Q: The target is a VRR-NUC domain-containing protein from an uncultured Caudovirales phage.

Target sequence: MLESKIQTSCINHAKKNGWYCCKTIKVSVSGFPDLIMLKNGVCLFVEFKTIKGVQSELQKHQQKLLENQGFKYYLIRSLKEFKEIVLLL

Starting minibinder: SLMDKRVSIMIKFAKKARAGRMHQGTAVNALEANLVKMKRYAKRNGNKKMLRIVVKLRKANKRLAKKSGKEGKRILARIIRLLKRYRKLVRALQ

Structure prediction before any mutation:
């Protein structure tokens, strides 16, 4: 399945569950996560990959920077995985 | 029950992460998001064993966040065992 299709379906699911979703299209840094999810003062960062996709070194770097600032980072490979994570939130 | 479902999903995530089929950091964050809920659940039911398991899970999850490879897999195996023990106690309350 295409990464973009996984992203679109996950965003739609998150919106149905009360999350404000901001898709990152162009930012000043390389490797920034694909999606920002906001709800009740919580901010999450989500990176989408196909089943075989891997994080780039730039994406790993951005993950570390965001986690050092106290934010949670999720790497998602399927809609099913995403739905389970949202249920846990 | 909702807690049974949450713990079952976390066991699945830990198993997937151990097998290399799920990003370890995502599994770590999913578990961390639920430790407070598991603590509250244990307190509401007055269950000291569940509280002790939550403490052990928090420590193991903090270590997992800093480890990879073989060490990460060993910590994930411990997390799976602890989660299964917690789930057994949840099921005993139902």
């Amino acid at each position: 399945m295409l990464e973009s299709k996984i992203q679109t379906s996950c965003i739609n699911h998150a919106k149905k569950n009360g999350w404000y979703c901001c898709k990152t299209i162009k930012v000043s840094v390389s490797g920034f996560p694909d999606l920002i999810m906001l709800k009740n003062g919580v901010c999450l960062f989500v990176e989408f990959k196909t089943i075989k996709g891997v994080q780039s070194e730039l994406q790993k770097h951005q993950q570390k920077l965001l986690e050092n600032q106290g934010f949670k980072y999720y790497l998602i490979r399927s809609l099913k995985e995403f739905k389970e994570i949202v249920l846990l939130l | 029950s909702l807690m049974d479902k949450r713990v079952s999903i976390m066991i699945k995530f830990a198993k997937k992460a151990r097998a290399g089929r799920m990003h370890q950091g995502t599994a770590v964050n999913a578990l961390e998001a639920n430790l407070v809920k598991m603590k509250r659940y244990a307190k509401r039911n007055g269950n000291k064993k569940m509280l002790r398991i939550v403490v052990k899970l928090r420590k193991a999850n903090k270590r997992l966040a800093k480890k990879s490879g073989k060490e990460g897999k060993r910590i994930l195996a411990r997390i799976i065992r602890l989660l299964k023990r917690y789930r057994k106690l949840v099921r005993a309350l139902q």

A: All structures and effects described here come from computation, not from experiment.

Q: What does R6K, in the binder's first helix, do?

A: It is predicted to impair binding. Lysine still rests against target L88 but loses arginine's hydrogen bond to that residue's backbone. Binder T26 and K37 also lose hydrogen bonds to the target backbone, suggesting a wider loosening.

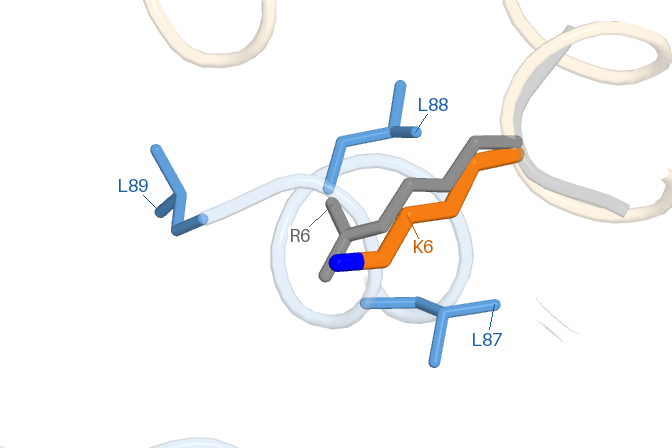
R6K, with the old side chain in gray, the new one in orange and target L87, L88 and L89 in blue. Dashes in these pictures mark polar contacts in a single prediction; the description keeps to bonds found in a majority of the models.

Q: And E32K, in the second helix?

A: This mutant comes out far behind in the prediction. Binder E32 forms a salt bridge with target K72, and with lysine there, no reliable binding arrangement emerges. Repulsion between the positive charges is a likely cause.

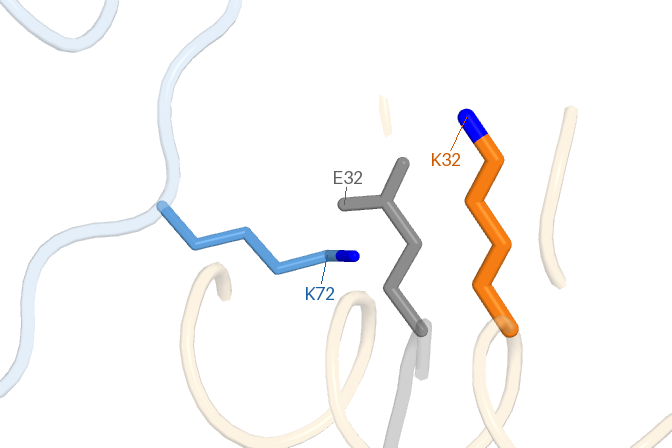
E32K beside target K72.

Q: How do N29Q and N34I fare together on that helix?

A: The modelled interface deteriorates. Binder Q29 stays against target K72 and Y74, but a hydrogen bond to the Y73 backbone gives way to a backbone bond with Y74. Binder I34 still touches target L88, though its side chain cannot hydrogen-bond to the backbone as asparagine does. Either substitution could be responsible.

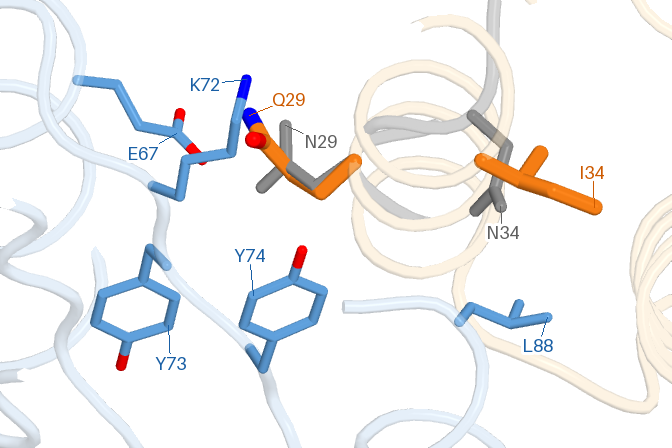
N29Q and N34I with target K72, Y73, Y74 and L88.

Q: What about E32R?

A: It is predicted to destabilize the complex greatly. The salt bridge to target K72 is no longer possible, and the binder cannot be placed with confidence. Arginine and lysine behave alike here, which points to their shared positive charge.

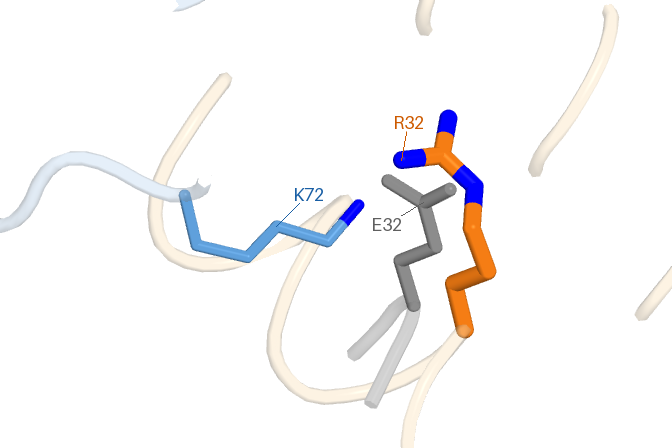
E32R beside target K72.

Q: What happens with A33S, one residue along?

A: The modelled interface deteriorates sharply. Binder A33 only grazes target Y74 and L89; serine does the same and also brushes L88, while binder T26 shifts from target Y74 to I85. These small changes hardly explain the loss, though a hydroxyl may be costly among such hydrophobic neighbours.

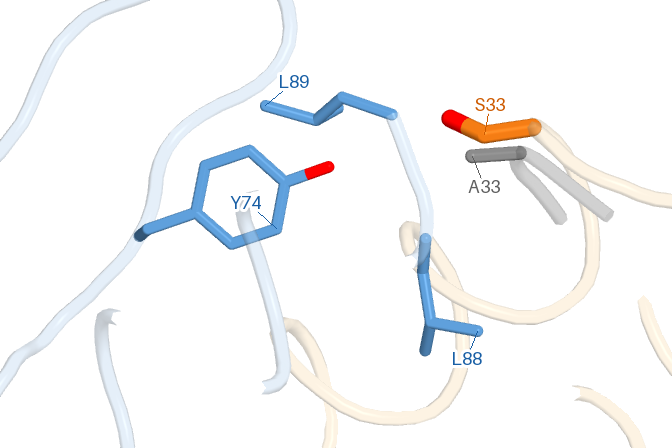
A33S near target Y74, L88 and L89.

Q: And R21K, in the loop between the first two helices?

A: It comes out ahead in the prediction and replaces the starting design as the incumbent, on which further mutants are built. Neither side chain makes lasting contact with the target. Binder K12 stops packing against target E84, but the contacts do not explain the gain.

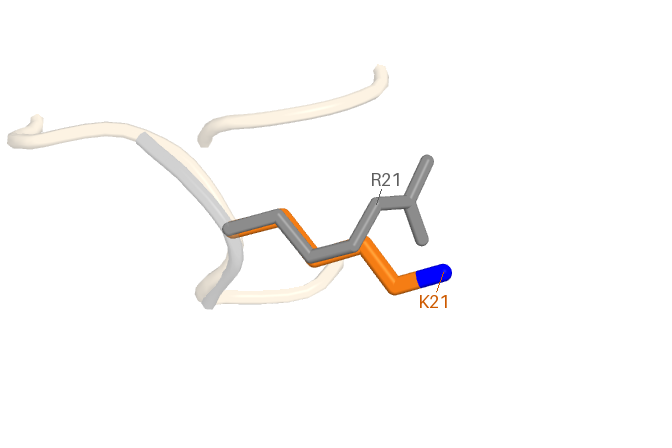
R21K, with no target residue near enough to be drawn.

Q: What comes of combining F13D in the first helix with N34Y in the second?

A: The pair is predicted to impair binding severely, leaving no dependable bound structure. Binder F13 normally lies against target E84, I85 and L88, and binder N34 hydrogen-bonds to the L88 backbone. Aspartate would remove hydrophobic cover and put a negative charge near target E84, while tyrosine may be too bulky. Their effects cannot be separated.

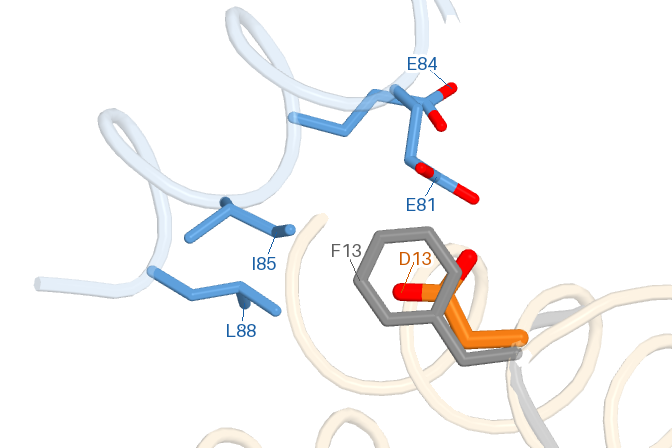
F13D laid onto the incumbent's pose, with target E81, E84, I85 and L88.

Q: How does the loop substitution H23N do?

A: It comes out behind in the prediction. Asparagine keeps histidine's contact with target L75, and binder N29 gains a hydrogen bond to target E67. However, binder I9 loses its packing with target E84, as do binder M10 and F13 with target L88. A less snug first helix may outweigh the new bond.

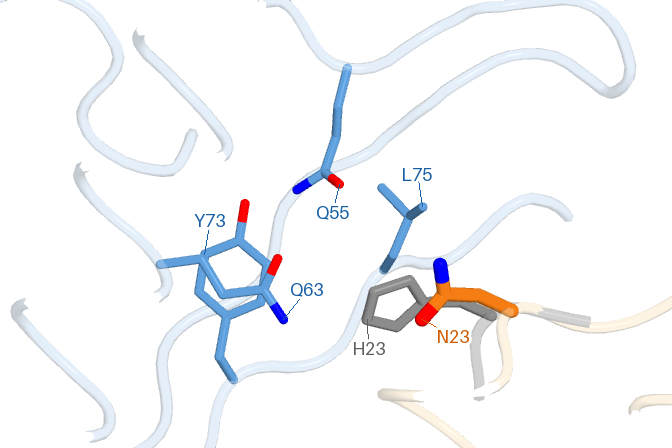
H23N among target Q55, Q63, Y73 and L75.

Q: And H23L?

A: The modelled interface improves, and this mutant becomes the incumbent, retaining R21K. Leucine reaches target Y73 as well as L75, and binder T26 gains contact with target I85. The added hydrophobic packing plausibly offsets the loss of hydrogen bonds from binder R6 and T26 to the target backbone, and of binder M10's contact with target L88.

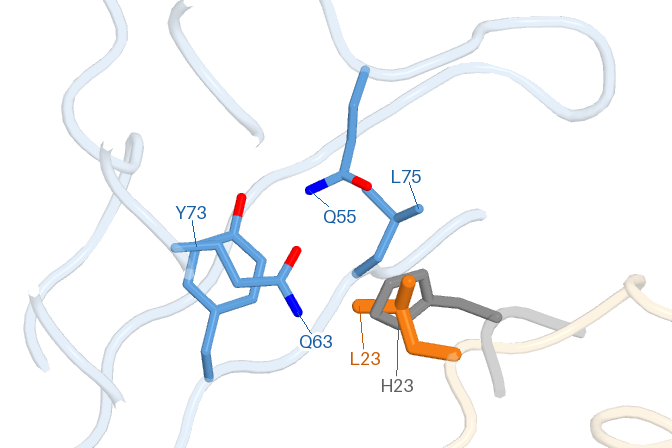
H23L among target Q55, Q63, Y73 and L75.

Q: What does N29V do in the second helix?

A: It is predicted to destabilize the complex strongly. Binder N29 sits against target K72 and Y74, whereas the valine mutant finds no convincing way to dock. Valine branches close to the backbone and has no polar amide, so it may suit neither the helix nor this partly polar surface.

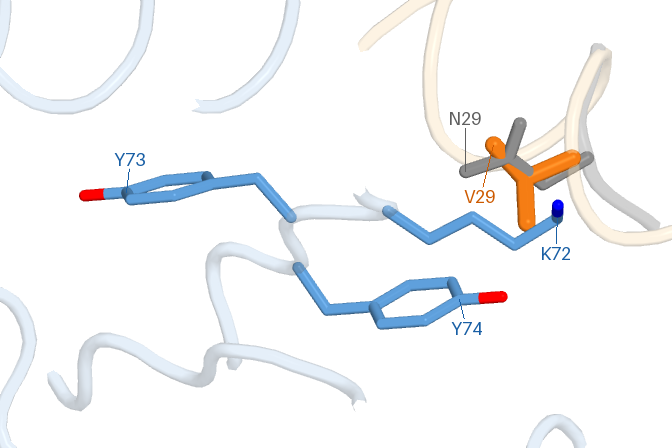
N29V facing target K72, Y73 and Y74.

Q: How about R6L with K16R, both in the first helix?

A: They come out far behind in the prediction. Binder L6 contacts target L87 and L88 but gives up the hydrogen bond that the incumbent's R6 makes to the L87 backbone. Binder R16 forms a salt bridge with target E81, which lysine scarcely reaches. The contacts look like a fair trade and leave the large loss unexplained.

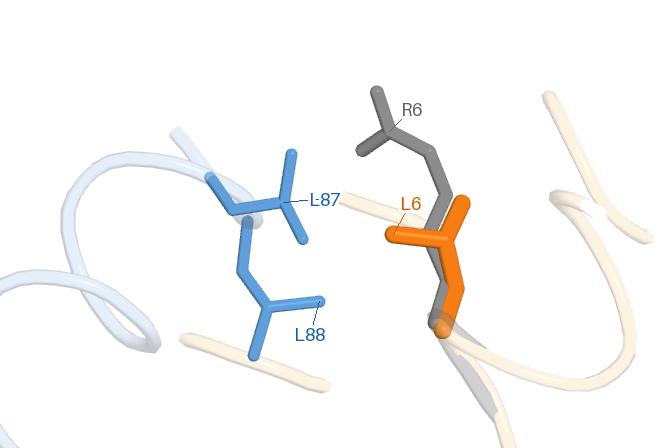
R6L beside target L87 and L88.

Q: And K5P in the first helix with E32M in the second?

A: The modelled interface deteriorates greatly. Binder K5 leans on target L87, and binder E32 only just reaches target K72 in this incumbent; neither replacement holds a consistent contact. Proline also lacks the backbone NH used in helical hydrogen bonds and may distort the helix, but its share of the loss is unknown.

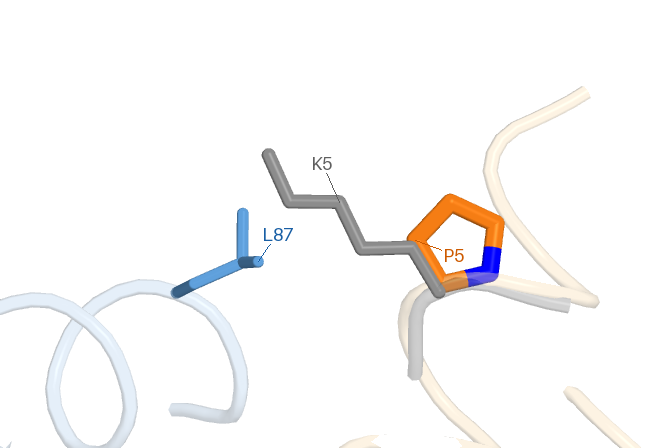
K5P beside target L87.

Q: Back in the loop, what does L23F do?

A: It is predicted to impair binding. Phenylalanine keeps leucine's contacts with target Y73 and L75 and adds Q55 and Q63, while binder R6 and T26 regain hydrogen bonds to the backbone of target L88 and L75, respectively. More contacts need not be better: perhaps the ring covers the target's glutamine amides without offering them hydrogen-bond partners.

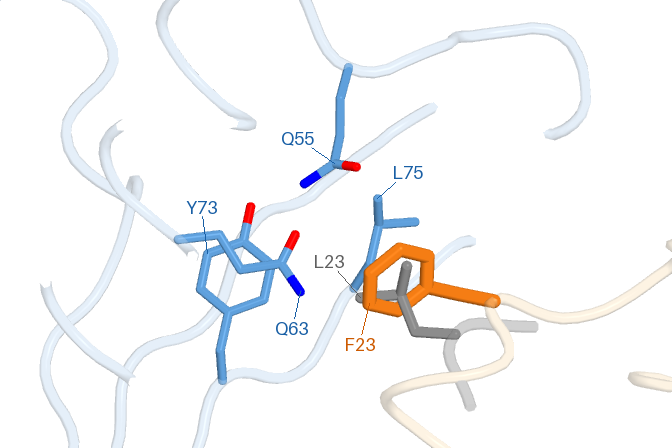
L23F among target Q55, Q63, Y73 and L75.

Q: What is the effect of A30L, in the second helix?

A: It comes out far behind in the prediction. Alanine fits against target L88, and leucine extends to Y74 and I85 too. Meanwhile, binder M22, L23 and T26 lose their respective contacts with target E81, Y73 and I85. The larger side chain probably acts as a wedge, lifting the neighbouring loop away.

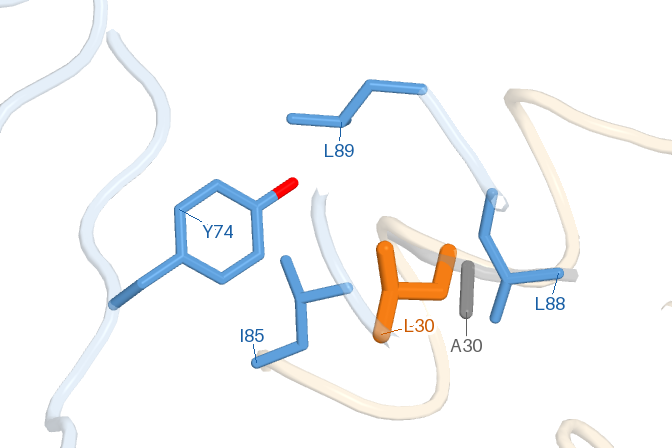
A30L with target Y74, I85, L88 and L89.

Q: How do K12I and F13M fare in the first helix?

A: Together they are predicted to destabilize the complex severely, and the binder's placement becomes uncertain. Binder K12 lies near the like-charged target K80 but forms a salt bridge with target E84; isoleucine can do neither. Methionine replaces the flat ring covering target E84, I85 and L88 with a flexible chain. Losing the bridge, the ring or both could account for the result.

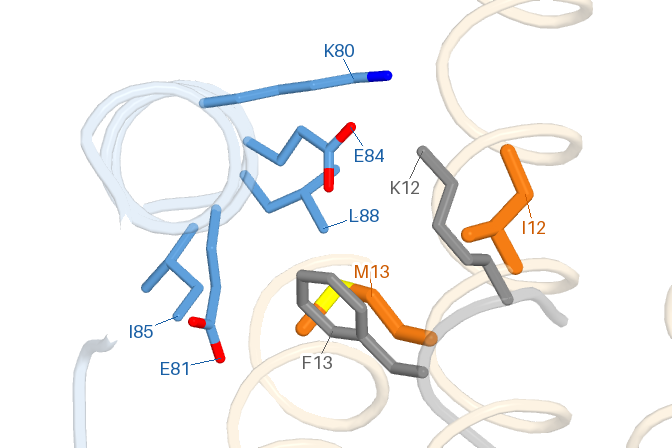
K12I and F13M with target K80, E84, I85 and L88.

Q: What about L23S?

A: The modelled interface deteriorates sharply. Serine makes no persistent contact where leucine meets target Y73 and L75, and binder T26 loses target I85. New contacts around target L88 and L89 apparently do not compensate. Serine is probably too short to span the gap.

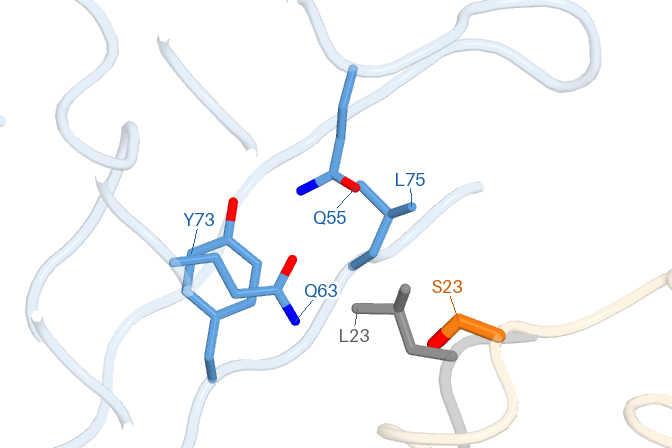
L23S among target Q55, Q63, Y73 and L75.

Q: And R6K together with L23Q?

A: This mutant is predicted to improve binding and becomes the incumbent. Binder Q23 gives up target Y73 but stays against L75 and hydrogen-bonds to Q55 and Q63. Binder K6 keeps contact with target L88, now joined by binder M10, but lacks arginine's bond to the target L87 backbone. Glutamine plausibly reaches polar partners that the shorter asparagine cannot. Still, although R6K alone falls behind in the starting design, neither substitution is isolated in this background, so the gain belongs to the pair.

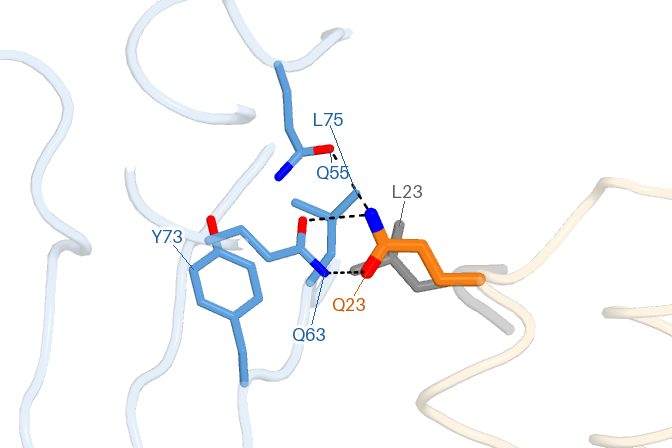
L23Q among target Q55, Q63, Y73 and L75.

Q: Which design is best overall?

A: The current incumbent, which differs from the start by R6K, R21K and H23Q. It comes out far ahead of the starting design in the prediction, with a confidently modelled interface.

Final sequence: SLMDKKVSIMIKFAKKARAGKMQQGTAVNALEANLVKMKRYAKRNGNKKMLRIVVKLRKANKRLAKKSGKEGKRILARIIRLLKRYRKLVRALQ

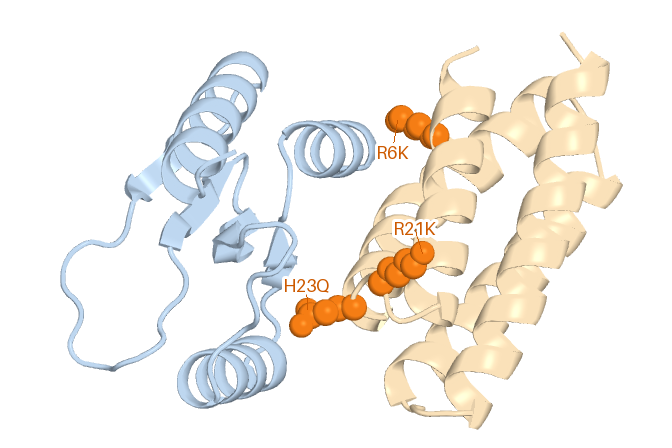
The final complex, with the target in pale blue, the binder in pale orange and the side chains that differ from the start as orange spheres.

Q: What does this target want from a binder?

A: The predictions favor a first helix that covers the target's helical patch of E84, I85, L87 and L88. Binder I9, M10 and F13 supply hydrophobic side chains, K5 and K6 pack alongside, and K12 offers a positive charge to target E84.

In the binder's loop, M22 rests on target E81, and position 23 appears to need enough length to reach target L75 plus a well-matched second interaction. Leucine adds packing with target Y73, while glutamine, in the best combination, bonds to target Q55 and Q63. Asparagine, serine and phenylalanine do less well.

On the binder's second helix, the predictions favor keeping T26 and N29 against target Y74, small alanines at positions 30 and 33, and N34 as a hydrogen-bond partner for the target L88 backbone. They disfavor positive charge at binder position 32, near target K72, as well as valine at 29, leucine at 30 and serine at 33. Proline at binder position 5 and replacements for K12, F13 or N34 also look risky, though that evidence comes only from paired substitutions.